Residue substitutions in a minibinder against an Escherichia coli glycosyltransferase

Target sequence: MSQLNDSDIILFEYNFHYQNIRSKNTLDIAFGIDRNFLFGCGVAIASILLNNREISCEFHVFTDYISDKDKLYFSDLAKQYNSRIKIYVINCHKLKSLPSTKN

Starting binder sequence: MDEDDSLFVIPISKAQKKGRKEPIPVVLKKGKREIRATFPPVDEDSDNFLDLDDLPLEVQNVLFRRIGLPPLKSKDDARAKVRIR

Predicted starting complex, target first:
């Protein structure tokens, strides 16, 4: 366990935000979802932003895959709402192989 | 400033029920903070659903530390409690 390289778990990182300085009061909001819910995740993000306009949020989405169409979708979403969205493609096989207290 | 109140881990699988087809209005609560949202239904063909809430705390914290977020003290510290209304 201690020899595991954390960079091997996160394969890619995509940052969809403008050069906005993160405010000190920003909420970090984390999702773990598969590729089939990426569009739905974007709908959830938009809903959060629209219903909570006075809260500064940064979204962290862990997923197993992201297509070029999905990247454009999140880029447009971040631009439309001036929001900070980060998407991390993770190695699900390696993540599930880590030592676990699950059971 | 070191409080876990700044991180919401969304329990997306707990906000969804198998066979549900309607958008789900939820209230996500953690401490004194409340977030309103509407979650679309999960496609029933999605069998590779990765939910952070189901991972061991140590595994979640590997991810959070790697991206520069503080590790969680317990699963309950970061969980948004989902209330469907």
């Amino acid at each position: 366990m201690s020899q595991l390289n954390d960079s091997d778990i996160i394969l890619f990182e995509y940052n969809f935000h403008y050069q906005n300085i993160r405010s000190k009061n920003t909420l970090d909001i984390a999702f773990g979802i598969d590729r089939n819910f990426l569009f739905g995740c974007g709908v959830a993000i938009a809903s959060i932003l629209l219903n909570n306009r006075e809260i500064s949020c940064e979204f962290h989405v862990f997923t197993d895959y992201i297509s070029d169409k999905d990247k454009l979708y999140f880029s447009d979403l971040a631009k439309q709402y001036n929001s900070r969205i980060k998407i991390y493609v993770i190695n699900c096989h390696k993540l599930k192989s880590l030592p676990s207290t699950k059971n | 400033m070191d409080e876990d109140d700044s991180l919401f881990v969304i329990p997306i699988s707990k906000a969804q029920k198998k066979g549900r087809k309607e958008p789900i209005p939820v209230v996500l609560k953690k401490g004194k903070r409340e977030i309103r949202a509407t979650f679309p239904p999960v496609d029933e063909d999605s069998d590779n659903f990765l939910d952070l809430d189901d991972l061991p705390l140590e595994v979640q914290n590997v991810l959070f530390r790697r991206i520069g977020l503080p590790p969680l003290k317990s699963k309950d510290d970061a969980r948004a409690k989902v209330r469907i209304r």

All structures and effects on binding described here are a model's predictions, plausible perhaps, but not measured.

The first candidate combined F8R, V59D and L63A. In the starting binder, strand residue Phe8 lay against target Leu27 and formed backbone hydrogen bonds with Asp28 and Ala30. On the binder's helix, Val59 touched target Leu95 and Leu98, and Leu63 touched target Phe62 and Leu95. The candidate ranked far worse and was dropped. No reliable complex was predicted, probably because two hydrophobic side chains had become charged and another had been shortened.

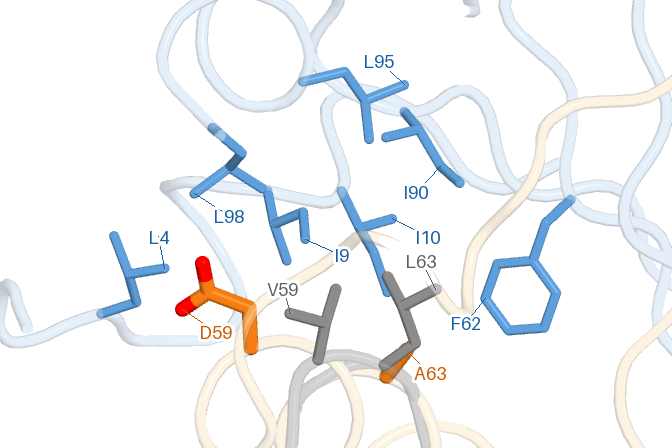
L63A and V59D near target Phe62, Leu95 and Leu98, with old side chains gray, new ones orange and target residues blue. Each close-up shows one of several predicted models, with close polar atoms joined by dashes; the discussion ignores those that don't recur across predictions.

Next came S6A and A37S. Binder Ser6 had a backbone hydrogen bond with target Asp28, while Ala37 grazed target Ser47 and Ile48. The predicted effect was neutral, so the starting design remained the current lead. Ser37 hydrogen-bonded to target Ser47, but Ala6 lost the bond with Asp28, and the changes may have offset each other.

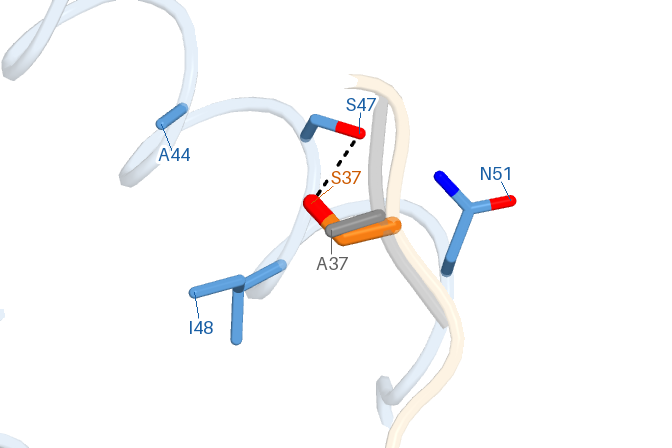
A37S beside target Ser47 and Ile48.

S6R was then tried alone, at the loop position whose backbone paired with target Asp28. It outperformed the starting design in silico and became the current lead. Arg6 kept the backbone bond but lay near target Arg22, a like charge, so its own contacts did not explain the gain. Elsewhere, binder Ile12 reached target Phe31, and Val62 reached target Leu4 and Asp6.

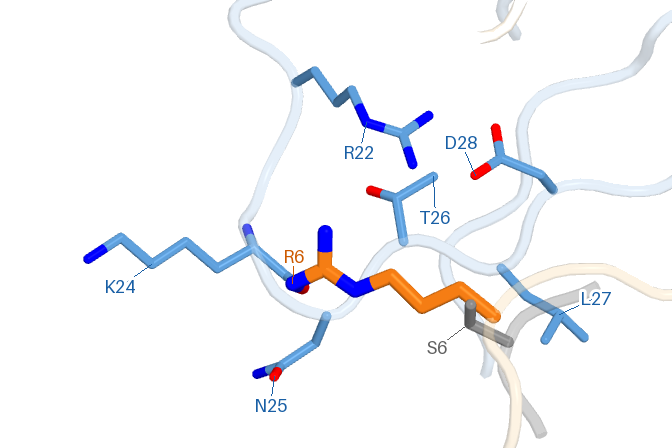
S6R with target Arg22, Lys24, Asn25 and Asp28.

The following candidate carried the loop substitutions P40L and S46R. Binder Pro40 rested on target Phe37, Gly40 and Val43, and Ser46 hydrogen-bonded to target Asp34. The predicted effect was positive, and both were retained. Leu40 extended its contacts to target Phe39, while Arg46 formed a salt bridge with target Asp34 and a hydrogen bond to the Asn36 backbone. Fuller hydrophobic coverage, charge pairing or both could have helped.

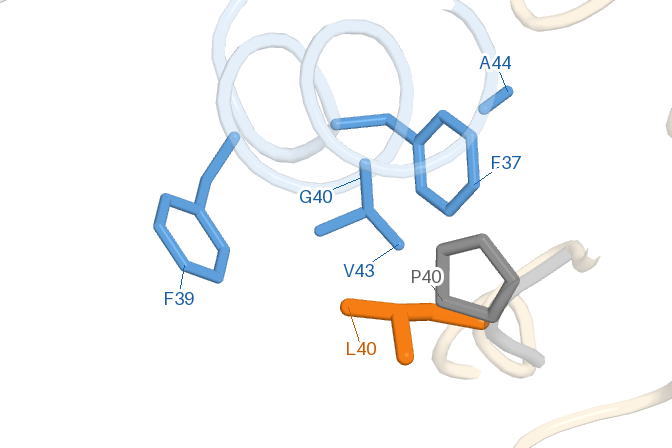
P40L against target Phe37, Phe39, Gly40 and Val43.

I10M was paired with P41F. Binder Ile10 contacted target Ile29 and Phe31 and had a backbone bond with Ala30, whereas Pro41 only brushed target Phe37. This candidate underperformed the current lead in silico. Met10 preserved its contacts and Phe41 settled on target Phe37, but neighboring Leu40 lost target Phe37, Phe39 and Gly40. The new ring may have displaced the loop, although a cost from methionine could not be excluded.

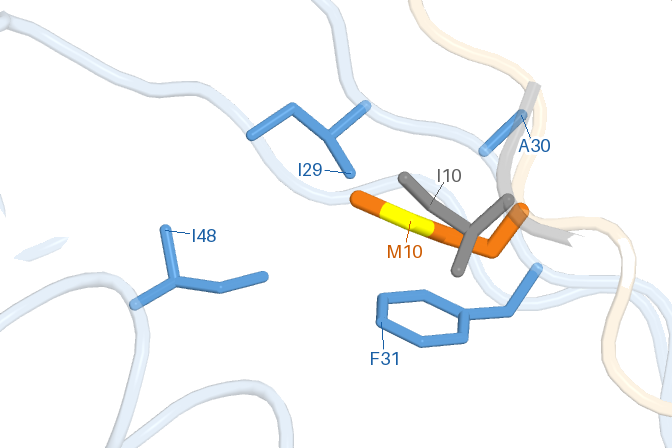
I10M beside target Ile29, Ala30 and Phe31.

Another candidate contained I35V and E58R. Binder Ile35, on a strand, touched target Ile48, and helix residue Glu58 had no persistent partner on the target. The ranking was essentially unchanged, and neither substitution was kept. Val35 still reached target Ile48 and Arg58 remained unengaged, suggesting that a smaller hydrophobic residue sufficed at position 35.

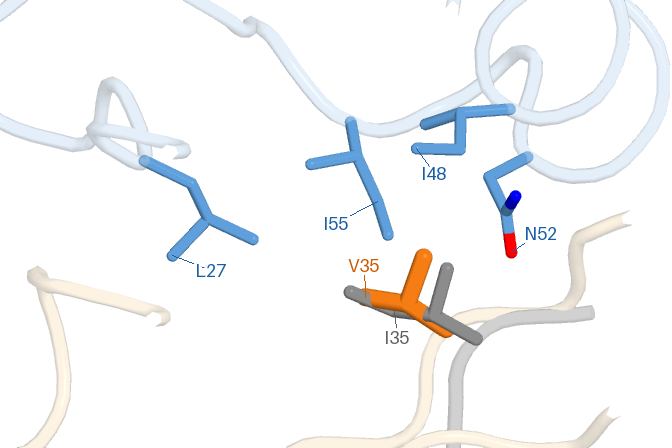
I35V near target Leu27, Ile48 and Ile55.

I35R and R46K were tested together, replacing the binder isoleucine on target Ile48 and the arginine that engaged target Asp34 and Asn36. The predicted effect was strongly negative. The model found no dependable binding arrangement. Since lysine preserved the charge at position 46, the charge introduced at hydrophobic position 35 was the likelier cause.

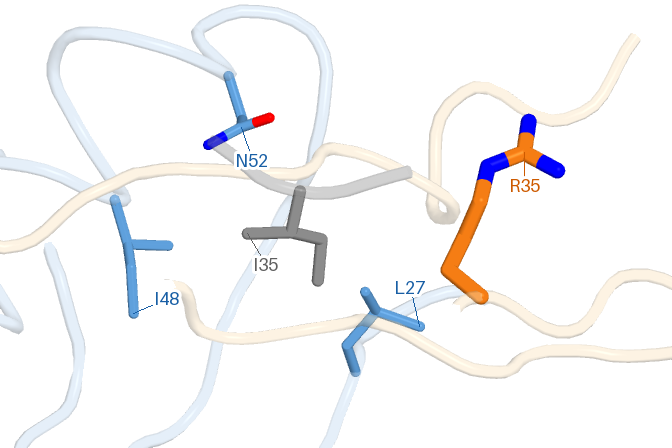
I35R overlaid on the earlier design's pose, near target Leu27, Ile48 and Asn52.

The next substitutions were R6L and F39W. In the current lead, Arg6 touched target Asn25 and hydrogen-bonded to the Lys24 backbone, besides pairing with Asp28. Binder Phe39 sat on target Ala44. The candidate ranked worse. Leu6 kept the Asp28 pairing but exchanged the Lys24 and Asn25 contacts for target Leu27. Trp39 stayed on target Ala44, while adjacent Leu40 lost target Phe37. Either the lost polar contacts or the larger ring might have been responsible.

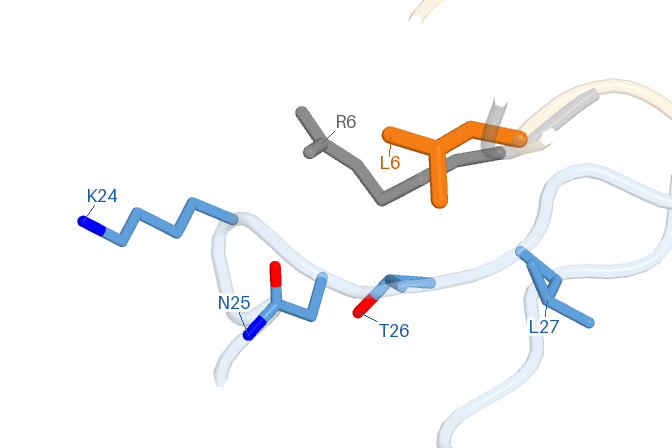
R6L with target Lys24, Asn25 and Leu27.

V9A accompanied R46I. Binder Val9 made only glancing contact with target Ala30, while Arg46 held the salt bridge to target Asp34. The candidate performed about as well as the current lead in silico and was not adopted. Ala9 remained marginal and Ile46 had no stable target contact, which suggested that the salt bridge was dispensable.

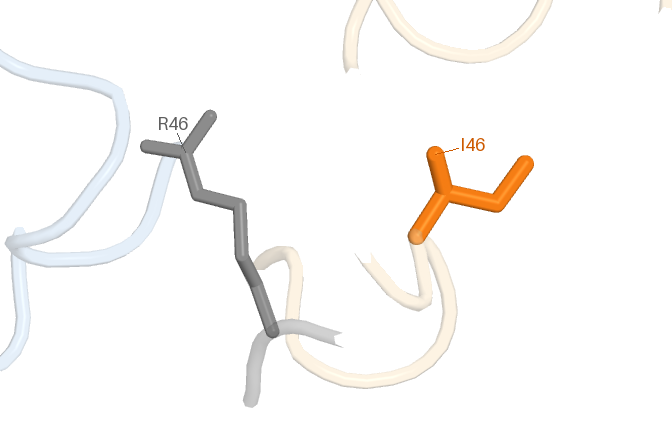
R46I with the old binder overlaid on the new pose and no target residue near enough to draw.

F8L and I12V followed. Binder Phe8 lay on target Leu27 and Ile29, with backbone bonds to Asp28 and Ala30, and Ile12 touched target Phe31 and Phe37. This candidate ranked better and became the current lead. Leu8 retained the backbone bonds and the Leu27 contact, while Val12 added target Ile33. Binder Phe39 also reached target Phe31, and Phe64 reached target Ala30. The smaller side chains may have allowed a closer fit along the target strand.

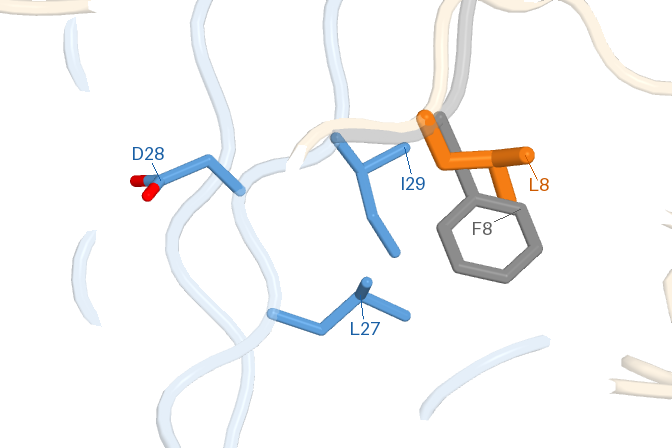
F8L beside target Leu27, Asp28 and Ile29.

I35R was then examined alone. The original binder isoleucine now touched target Ile48 and Ile55. The candidate underperformed severely in silico, again yielding no reliable complex. Arginine here was thus sufficient to disrupt the prediction. Given that valine had been tolerated, the likely reason was a long, charged side chain forced into a hydrophobic site.

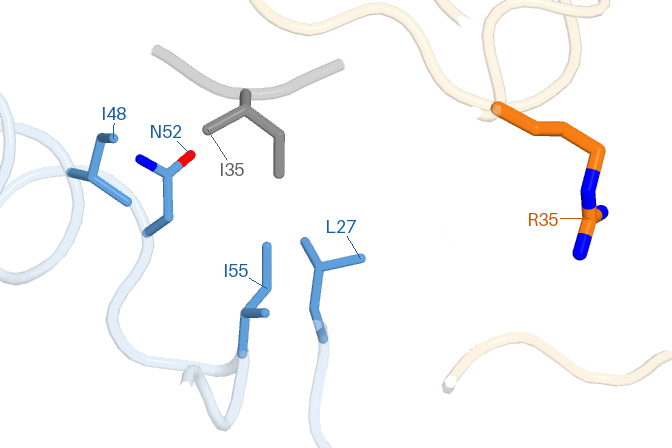
I35R overlaid on the earlier design's pose, near target Leu27, Ile48 and Ile55.

The next candidate combined Q16F, I24V and F49E. Binder Gln16 and Ile24 had no lasting target contacts, and Phe49 hydrogen-bonded through its backbone to target Asp34. The predicted effect was positive, and all three entered the current lead. Phe16 now covered target Phe37 and Gly40, Val24 stayed out of the interface, and Glu49 kept the backbone bond while resting against target Asp34. The added aromatic packing was a plausible source of the gain, though it was not tested separately.

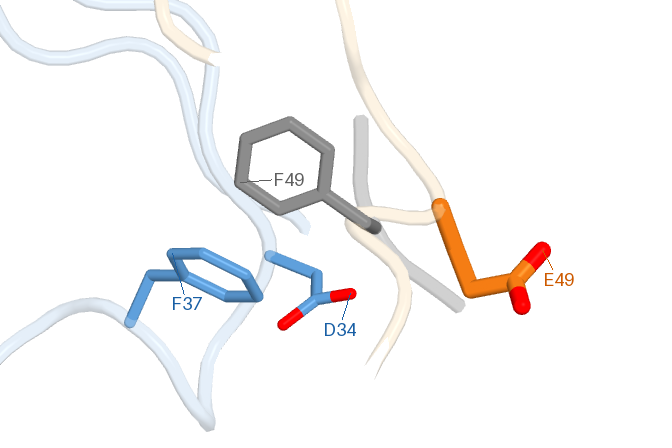
F49E with target Asp34 and Phe37.

R65E reversed the charge of a binder helix residue that formed a salt bridge with target Asp6. The candidate ranked about level with the current lead and was set aside. Glu65 made no consistent target contact, so the bridge apparently contributed little, as is common for ion pairs exposed to water.

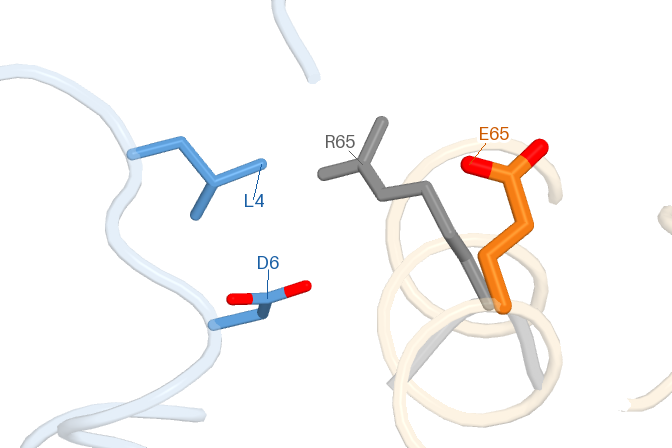
R65E near target Leu4 and Asp6.

L50Y altered a binder loop residue nestled among target Ile33, Asp34, Thr63, Asp64, Ile90 and Cys92. Its predicted effect was negative. Tyr50 kept Asp34, Asp64 and Cys92 but lost Ile33, Thr63 and Ile90, suggesting that the rigid, hydroxyl-bearing ring could not enter the pocket as leucine did.

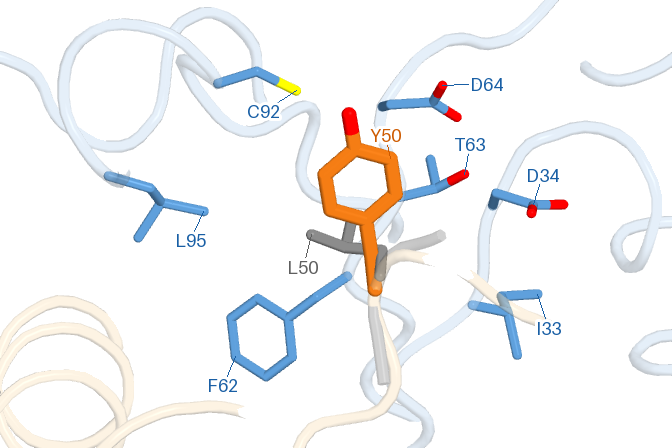
L50Y among target Ile33, Asp34, Thr63, Asp64 and Cys92.

F16M, E49P and R65H were introduced together. Binder Phe16 covered target Phe37 and Gly40, Glu49 had its backbone bond to target Asp34, and Arg65 paired with target Asp6. The candidate ranked far worse. Met16 and His65 merely skimmed the target, and Pro49, which has no amide hydrogen, lost the backbone bond. Because removing the Arg65 bridge had been tolerated, positions 16 and 49 were the likelier causes.

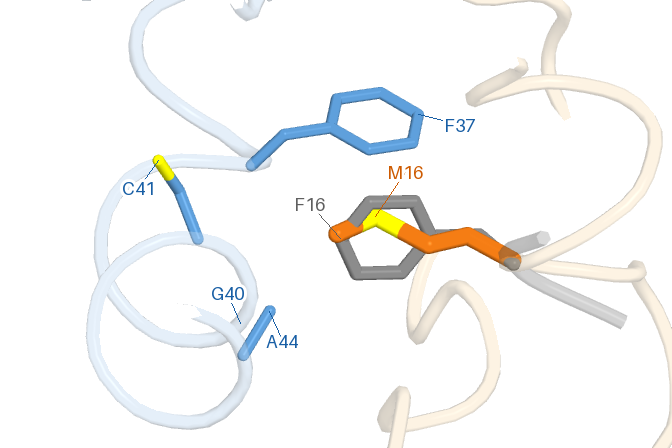
F16M near target Phe37, Gly40, Cys41 and Ala44.

A further candidate carried I10L, R33L and R65Y. Binder Ile10 touched target Ile29 and Phe31, Arg33 lay on target Leu27, and Arg65 paired with target Asp6. It underperformed in silico. Leu10 kept its backbone bond to target Ala30 and its Phe31 contact but lost Ile29. Leu33 stayed on target Leu27, and Tyr65 disengaged. Together with the methionine candidate, this hinted that isoleucine's shape suited position 10, although neither replacement was tested alone.

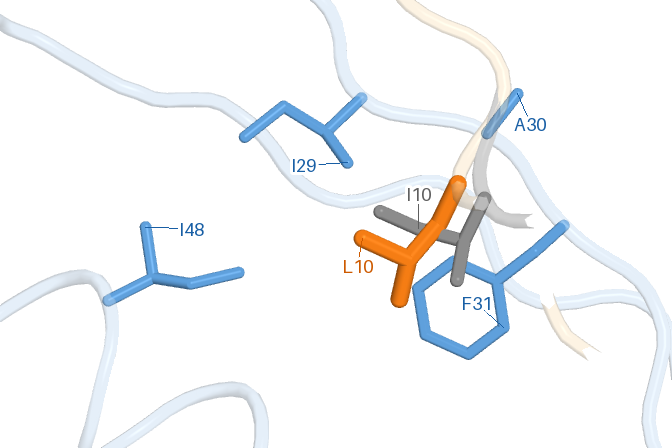
I10L beside target Ile29, Ala30 and Phe31.

R6D was combined with L8F. Binder Arg6 had a backbone bond with target Asp28, while Leu8 paired with target Asp28 and Ala30 and touched Ile29. The predicted effect was large and negative. The backbone bonds survived, but Phe8 lay on target Leu27 instead of Ile29, and binder Val12 and Arg46 lost target Phe37. Earlier leads had accommodated Phe8, so repulsion between binder Asp6 and target Asp28 may have contributed, though the contacts did not establish this.

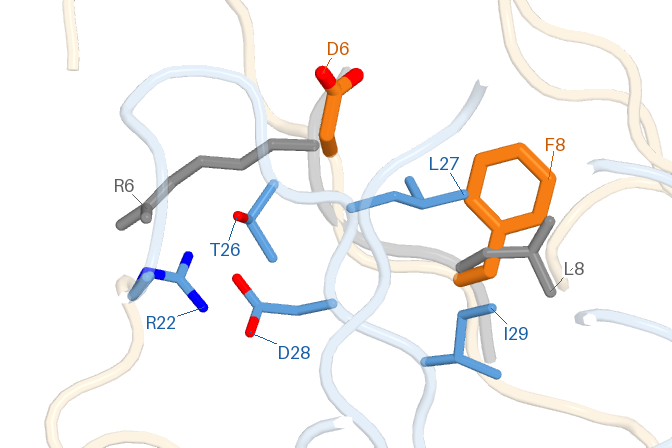
L8F and R6D along target Leu27, Asp28 and Ile29.

The best design therefore carried S6R, F8L, I12V, Q16F, I24V, P40L, S46R and F49E. It ranked far better than the starting binder, and its interface was predicted with confidence.

Final binder sequence: MDEDDRLLVIPVSKAFKKGRKEPVPVVLKKGKREIRATFLPVDEDRDNELDLDDLPLEVQNVLFRRIGLPPLKSKDDARAKVRIR

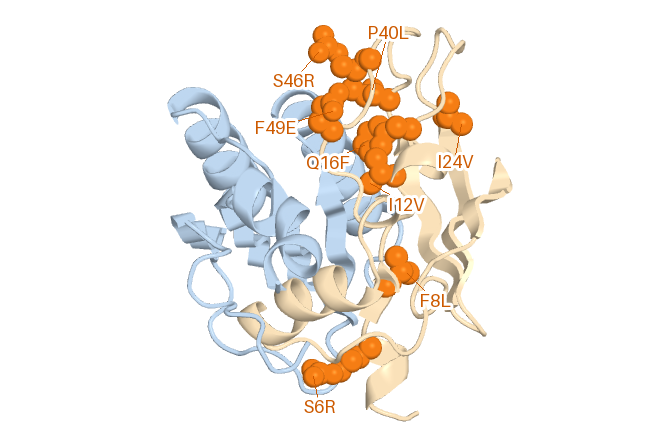
The final complex, with the target pale blue, the binder pale orange and the substituted side chains as orange spheres.

For this target, the predictions favored backbone pairing of binder positions 6, 8 and 10 with target Asp28 and Ala30, supported by hydrophobic packing. They preferred Arg6, an isolated gain, and the combination of Leu8, Ile10 and Val12 along target Ile29 to Ile33. The best design also placed Phe16 and Leu40 on the target helix around Phe37 and Gly40, and kept hydrophobic Val59 and Leu63 against target Leu95, Leu98 and Phe62. Position 35 suited isoleucine or valine against target Ile48, position 50 suited leucine in the pocket by target Ile33 and Ile90, and position 49 appeared to need a backbone able to hydrogen-bond to target Asp34. Salt bridges from positions 46 and 65 seemed optional.

The clearest substitutions to avoid were arginine at 35 and tyrosine at 50. On the weaker evidence of combined substitutions, the predictions also disfavored charge at 8 or 59, aspartate at 6, proline at 49, larger rings at 39 or 41, and replacement of Ile10 or Phe16.